# Side-chain replacements in a nanobody against a HEPN domain-containing protein

The target is a HEPN domain-containing protein from Gammaproteobacteria, and the sequence used here may represent a single domain of it.

Target sequence: MTKPSDDELKKALAKAAEMRESGVDSDFIAKSLLSLNYRFEVWQKVVDAAKHYLHSGQATHEHAVLVKALRDAEAIDSRNEEHEPPLGLS

Starting nanobody (VHH): QVQLQESGGGLVQAGGSLRLSCAASGSISLLVRMGWYRQAPGKQRELVAHSFATGRTNYADSVKGRFTISRDNAKNTVYLQMNSLKPEDTAVYYCNALQYYTDDITEEYWGQGTQVTVSS

Structure prediction before any mutation:
């Protein structure tokens, strides 16, 4: 899979954010890019926390970090900012 | 959390120049714009200039041609070069930055302000 470089992505996100702030995004490309990128970044934190938890031998601190990351990610997936019950990982 | 630190304010004679600086630090993601606002006693806060992450700039009409905003992305720092200063430029100047994630999730930050006084 070909993906943009970090610099290319930064450039695209900067332009997208400017387009949304100025109201010039009739095809919703900037809206879609910003939303999808934000969700990806939040879920990447879950992936990272899971790796740390497993590498630590399931330590209590890393467990707490993972639980928080999952709650934050689930909150973002709630379309109306309604809070869902946390996952049973805490 | 982003912290903004202004510097460069002071007292200057009419016709003189000052350069303001504002350095951003902390958890910086995408500062879509950084800029300067000012508030004179008894007046509402007003935009002076914005610098966008894309390089675009925007100025209030009252400062066009006299003030120049610039940005150093490596230092997350914005500058305001103020030339041909007038007594009506006297105000507290505030650094402002906008972190933009989505339409529903933005974070706006303000500096403490730096006093600029232009004597006639």
């Amino acid at each position: 899979m070909t993906k943009p470089s970090d610099d290319e992505l930064k450039k695209a996100l900067a332009k997208a954010a400017e387009m949304r702030e100025s109201g010039v995004d009739s095809d919703f490309i900037a809206k879609s890019l910003l939303s999808l990128n934000y969700r990806f970044e939040v879920w990447q934190k879950v992936v990272d926390a899971a790796k740390h938890y497993l590498h630590s031998g399931q330590a209590t601190h890393e467990h707490a970090v993972l639980v928080k990351a999952l709650r934050d990610a689930e909150a973002i997936d709630s379309r109306n900012e309604e809070h869902e019950p946390p996952l049973g990982l805490s | 959390q982003v912290q903004l630190q202004e510097s460069g304010g002071g007292l200057v004679q009419a016709g003189g120049s000052l350069r303001l600086s504002c350095a951003a630090s902390g958890s910086i993601s995408l500062l879509v714009r950084m800029g300067w606002y000012r508030q004179a006693p008894g007046k509402q806060r007003e935009l002076v200039a914005h610098s966008f992450a894309t390089g675009r700039t925007n100025y209030a009409d009252s400062v066009k041609g006299r003030f120049t905003i610039s940005r150093d992305n490596a230092k997350n720092t914005v500058y305001l070069q103020m030339n041909s200063l007038k007594p009506e430029d006297t105000a507290v100047y505030y650094c402002n930055a906008l972190q933009y994630y989505t339409d529903d999730i933005t974070e706006e930050y303000w500096g403490q302000g730096t006093q600029v006084t232009v004597s006639s």

Numbering is sequential along each chain and follows no antibody scheme. The target site is helical, combining nonpolar surface (L13, A14, A17, L34 and Y38) with a charged cluster (E18, R20 and E21).

In the starting nanobody, CDR1 places L30 against target L13 and A14, V32 against A17, and R33 in a salt bridge with E21. CDR2 residues F52, T54 and R56 gather around target E18. In CDR3, Y100 lies against target A17, R20 and L34, D103 pairs with R20, and Y101, T102 and I105 meet Y38.

All structures and outcomes are computer predictions of binding, not measurements. Each mutant is made from and compared with the best design so far, called the parent.

## Y100L+T102P

The CDR3 mutant Y100L+T102P scores below the parent. It cannot be placed reliably on the target, so its contacts are unknown. Leucine removes the ring beside target A17, R20 and L34, while proline restricts the backbone near Y38, and either could be responsible.

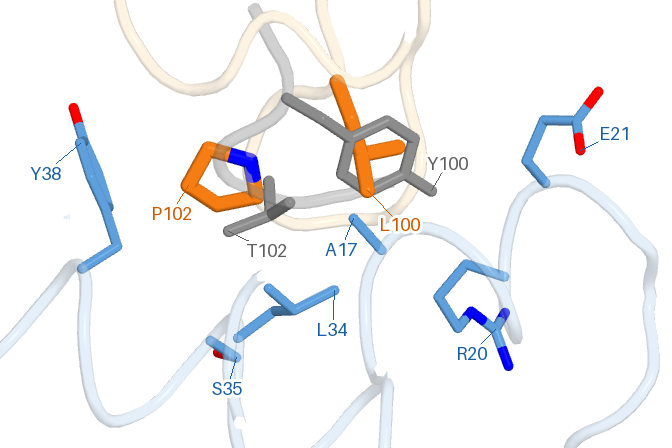
Y100L+T102P near target A17, R20, L34 and Y38, with old side chains in gray, new ones in orange and target residues in blue. Throughout, dashed lines are the polar contacts of just the one model drawn; the text follows the consensus of the predictions, so the two can differ.

## T102Q+I105V

T102Q+I105V is predicted to impair binding. Both original residues rest against target Y38, and the mutant has no dependable modelled position. A longer polar glutamine and a shorter valine may fit that ring less well.

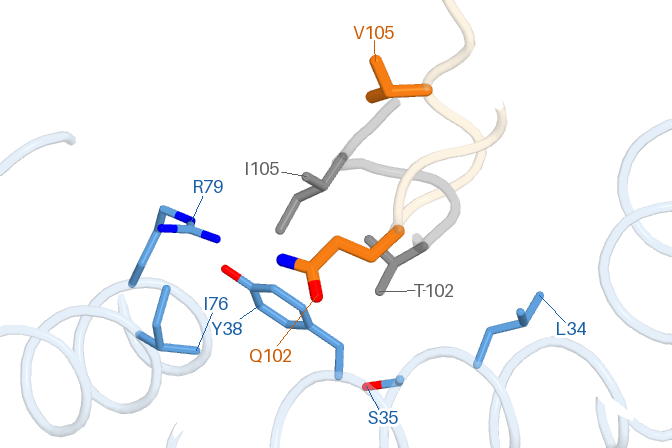
T102Q+I105V with target L34, S35 and Y38.

## S29W+Y100M

Predicted affinity is higher with S29W+Y100M, which becomes the parent. In CDR1, S29 has no persistent partner, whereas the large W29 ring reaches target Y38 and E41. The flexible M100 keeps contact with target A17 and meets E21 in place of R20 and L34. Added buried surface may explain the gain, but the replacements are not tested separately.

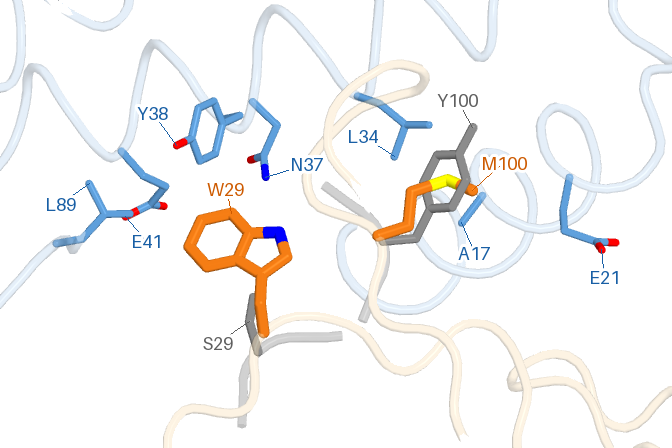
S29W+Y100M with target A17, E21, L34, Y38 and E41.

## T102F

T102F scores far below the parent. The original threonine touches target Y38, but the mutant gives no trustworthy arrangement of the complex. A phenyl ring may be too bulky for this part of CDR3.

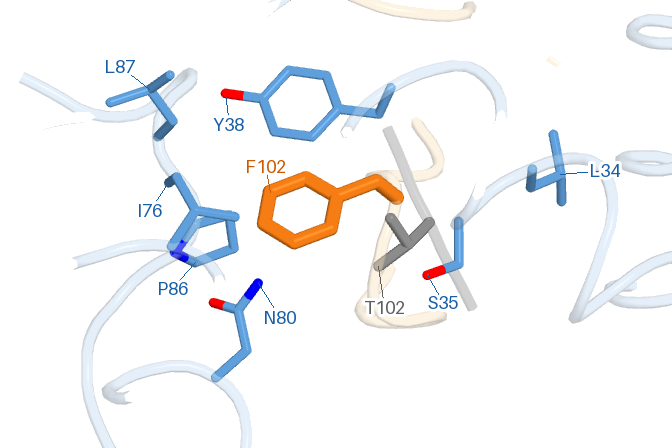
T102F with target L34, S35 and Y38.

## M100Y+T102G

The M100Y+T102G mutant is predicted to bind worse. Y100 recovers its contacts with target A17, R20 and L34, while G102 only grazes L34, S35 and Y38. The nanobody shifts: its D103 leaves target R20 for S35 and R39, D104 pairs with R20, and F52 loses E18. The new polar contacts apparently do not make up for what is lost.

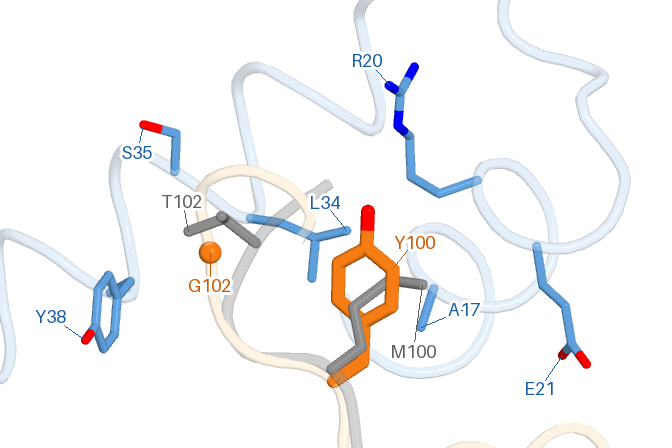
M100Y+T102G with target A17, R20, L34 and Y38.

## L98R

L98R is predicted to improve binding and is carried forward. Leucine at this CDR3 position scarcely reaches target E21, whereas the longer, positively charged arginine forms a salt bridge with it. Nanobody V32 also gains contact with E21. This glutamate already pairs with nanobody R33, and it appears to favor further positive charge nearby.

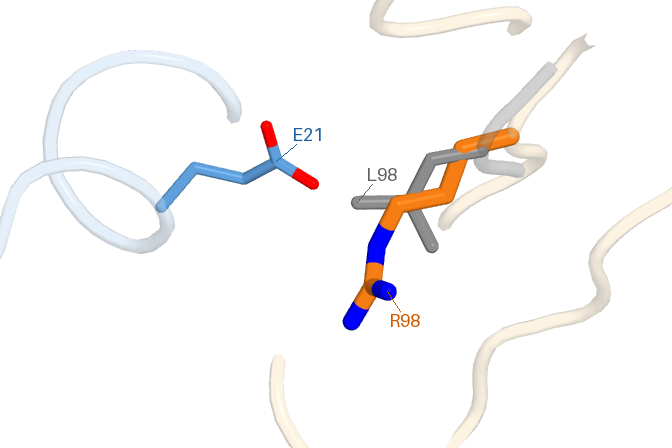
L98R with target E21.

## V32T+E108D

V32T+E108D scores above the parent and takes its place. T32, similar to valine in shape but carrying a hydroxyl, stays against target A17 and gives up E21. Position 108 in CDR3 has no lasting target contact with either side chain.

Elsewhere, nanobody W29 moves from target Y38 and E41 to K10 and L13, adding a backbone hydrogen bond to K10, and D103 sits less closely against R20. The tryptophan's move may underlie the gain, although the contacts do not show which replacement causes it.

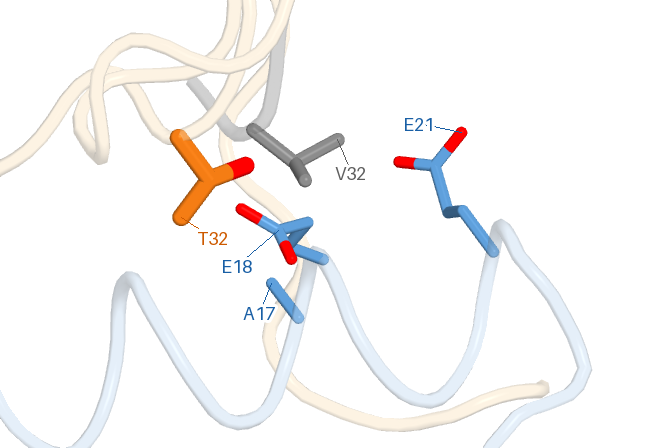
V32T with target A17, E18 and E21.

## F52I

Predicted affinity is much lower with F52I. The CDR2 phenylalanine spans target E18 and E21, while isoleucine reaches only E18. Nanobody A53 gains contact with target A14, but W29 returns from K10 and L13 to Y38 and E41. A flat ring probably covers the glutamate side chains better than a branched aliphatic group does.

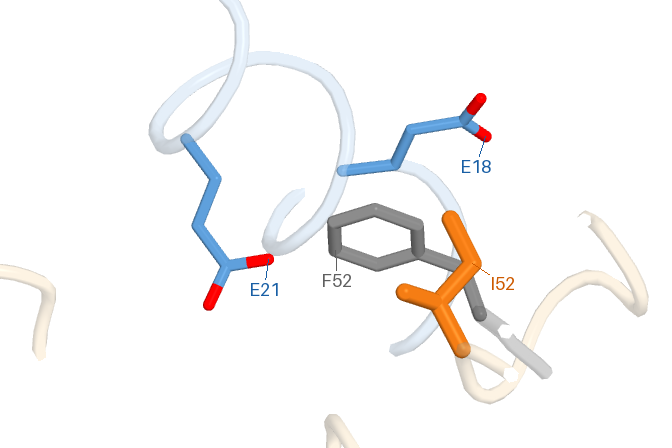
F52I with target E18 and E21.

## L30Y+Y101F

L30Y+Y101F is predicted to bind much worse. Y30 keeps the leucine's contact with target L13 but loses K10, and neighboring W29 leaves both for E41. F101 still lies against target Y38. This suggests crowding in CDR1, though a cost from removing the hydroxyl at 101 cannot be excluded.

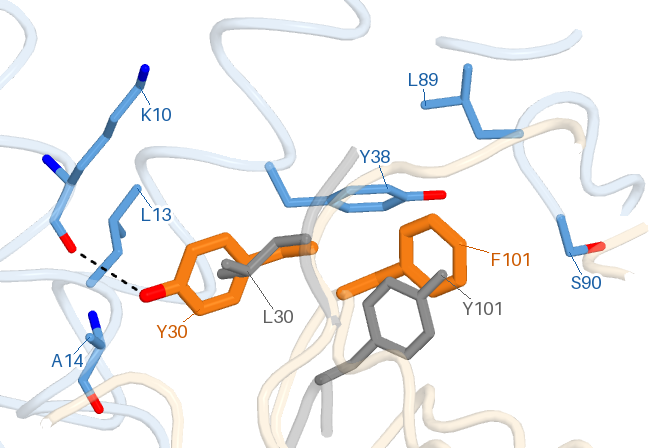
L30Y+Y101F with target K10, L13 and Y38, the old binder laid onto the new pose.

## T102W+I105W

The double replacement T102W+I105W scores far below the parent. W102 remains on target Y38, while W105 leaves it for H83. The nanobody shifts, bringing its Y101 to target P86 and taking W29 away from K10 and L13. As with T102F, large rings seem hard to accommodate around Y38.

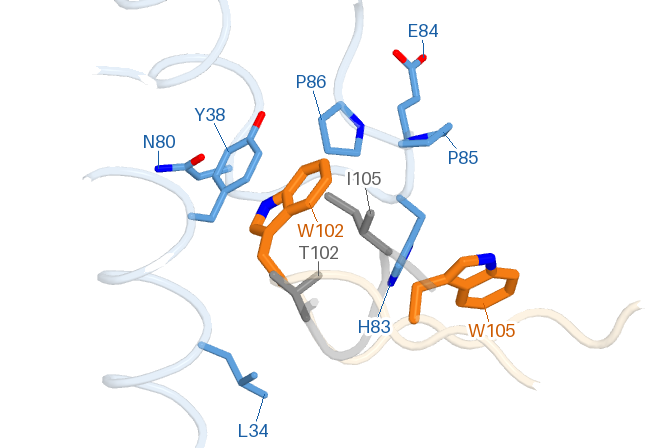
T102W+I105W with target Y38, H83 and P86.

## R98H

R98H lowers predicted affinity. Histidine, shorter than arginine and mostly uncharged at neutral pH, only brushes target E21, and the salt bridge disappears. Nanobody W29 also loses its hydrogen bond to target K10 and its contact with L13, and M100 loses the contact it makes with R20 in the parent. Together with L98R, this argues for a long cationic side chain at 98.

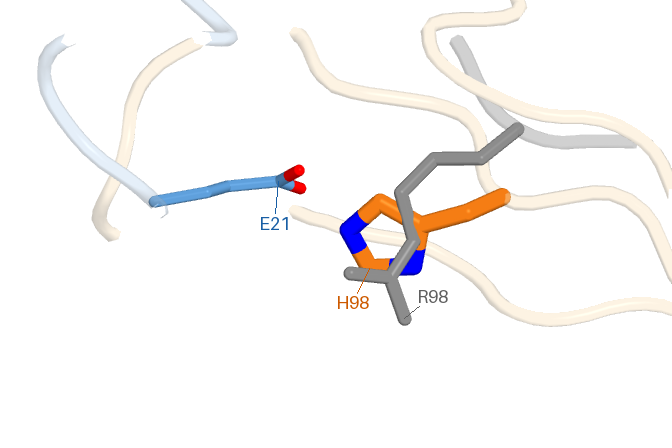
R98H with target E21.

## F52K

F52K is predicted to impair binding severely. Lysine forms a salt bridge with target E21 but gives up the ring's close fit over E18 and E21, and nanobody W29 again moves to Y38 and E41. Since isoleucine also fares poorly here, aromatic shape seems to matter more than either hydrophobicity alone or complementary charge.

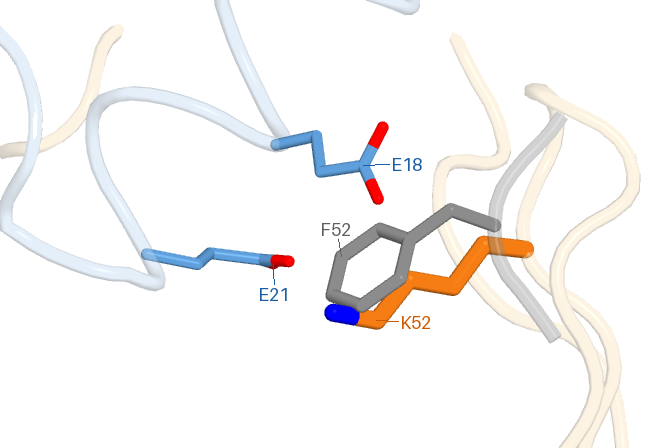
F52K with target E18 and E21.

## Y101G+D104H

With Y101G+D104H, predicted affinity falls sharply. G101 loses the tyrosine's contact with target Y38, while H104 reaches N37 and Y38 from a position that had no stable partner. Nanobody L30 also loses target K10, and M100 loses R20 and E21. Exchanging a ring for glycine may loosen CDR3, although the histidine could contribute too.

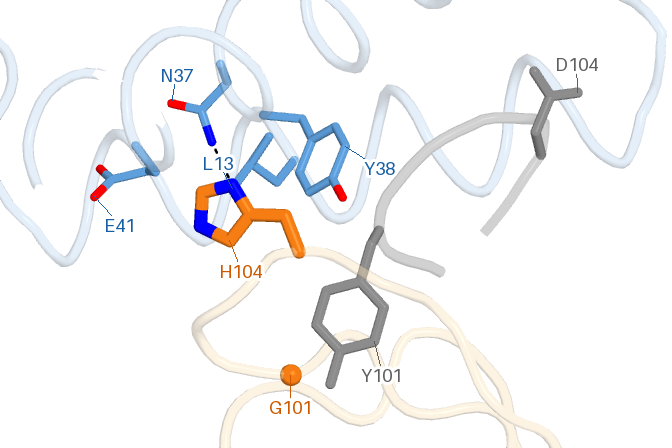
Y101G+D104H with target N37, Y38 and E41, the old binder laid onto the new pose.

## W29S+Y101L

W29S+Y101L scores below the parent. Serine keeps only a marginal contact with target K10, without the tryptophan's backbone hydrogen bond or its reach to L13, and nanobody L30 also loses K10. L101 still meets target Y38. The visible losses are thus in CDR1, but the effect of either replacement alone is unknown.

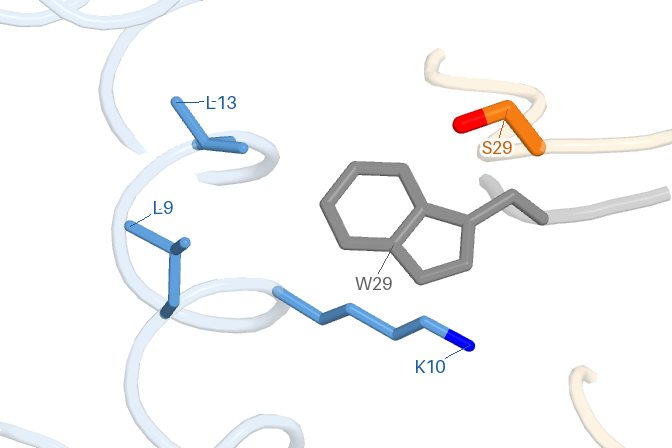
W29S with target L9, K10 and L13.

## R98I+D104G

The R98I+D104G mutant is predicted to bind far worse. Isoleucine cannot form the salt bridge with target E21, and nanobody W29 leaves K10 and L13 for E41. Position 104 has no consistent target contact before or after. The lost bridge fits the other results at 98, though glycine may add a cost in loop flexibility.

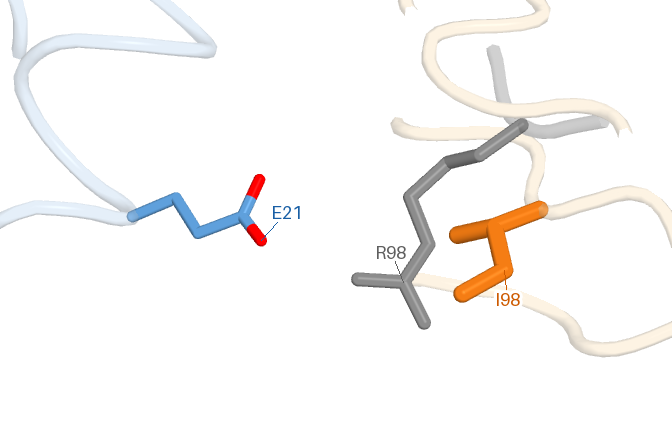
R98I with target E21.

## R33K

R33K greatly lowers predicted affinity. Lysine retains the salt bridge with target E21, so the local contacts do not explain the drop. Nanobody W29 does move from K10 and L13 to Y38 and E41, which suggests that arginine's broad guanidinium group may help position CDR1.

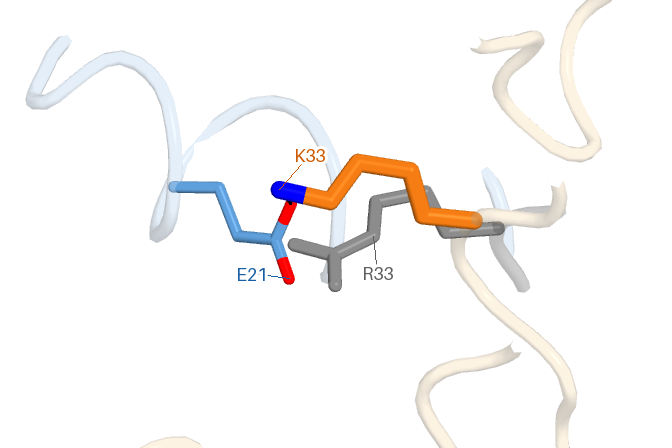
R33K with target E21.

## S29W+V32T+L98R+Y100M+E108D

The best design overall carries S29W+V32T+L98R+Y100M+E108D. It scores far above the starting nanobody, and its interface is predicted with moderate confidence.

Final sequence: QVQLQESGGGLVQAGGSLRLSCAASGSIWLLTRMGWYRQAPGKQRELVAHSFATGRTNYADSVKGRFTISRDNAKNTVYLQMNSLKPEDTAVYYCNARQMYTDDITEDYWGQGTQVTVSS

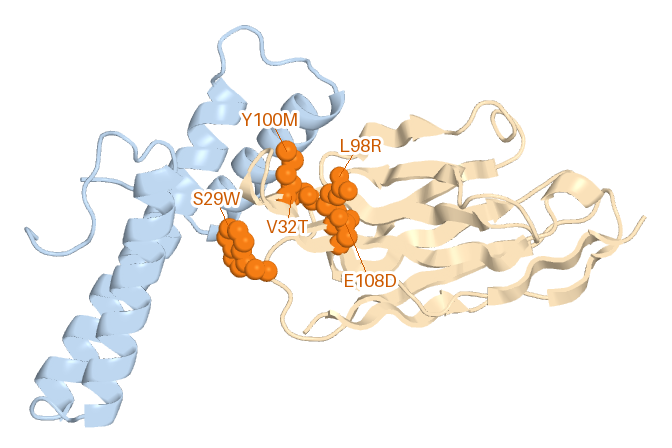
The final complex, with the target in pale blue, the nanobody in pale orange and side chains that differ from the start as orange spheres.

## What the predictions favor

At the target's acidic patch, the predictions favor arginines at nanobody positions 33 and 98, both paired with E21, and phenylalanine at 52 lying across E18 and E21. Single replacements support each of these preferences. Nanobody T54 and R56 also meet target E18, and D103 pairs with R20, but these positions are not varied.

The remaining preferences rest mostly on paired replacements and are less certain. The favored design holds hydrophobic W29 and L30 against target K10 and L13, with a compact T32 and a flexible M100 over A17. Many lower-scoring mutants lose this placement of W29, even when altered in another loop. Around target Y38, the favored set is an aromatic Y101, a small T102 and an aliphatic I105.

The predictions disfavor bulky rings at 102, shorter uncharged residues at 98, and the tested combinations that put glycine or proline into CDR3. They also disfavor lysine at 33 or 52, even though it pairs with target E21: this site appears to require the appropriate side-chain shape as well as complementary charge.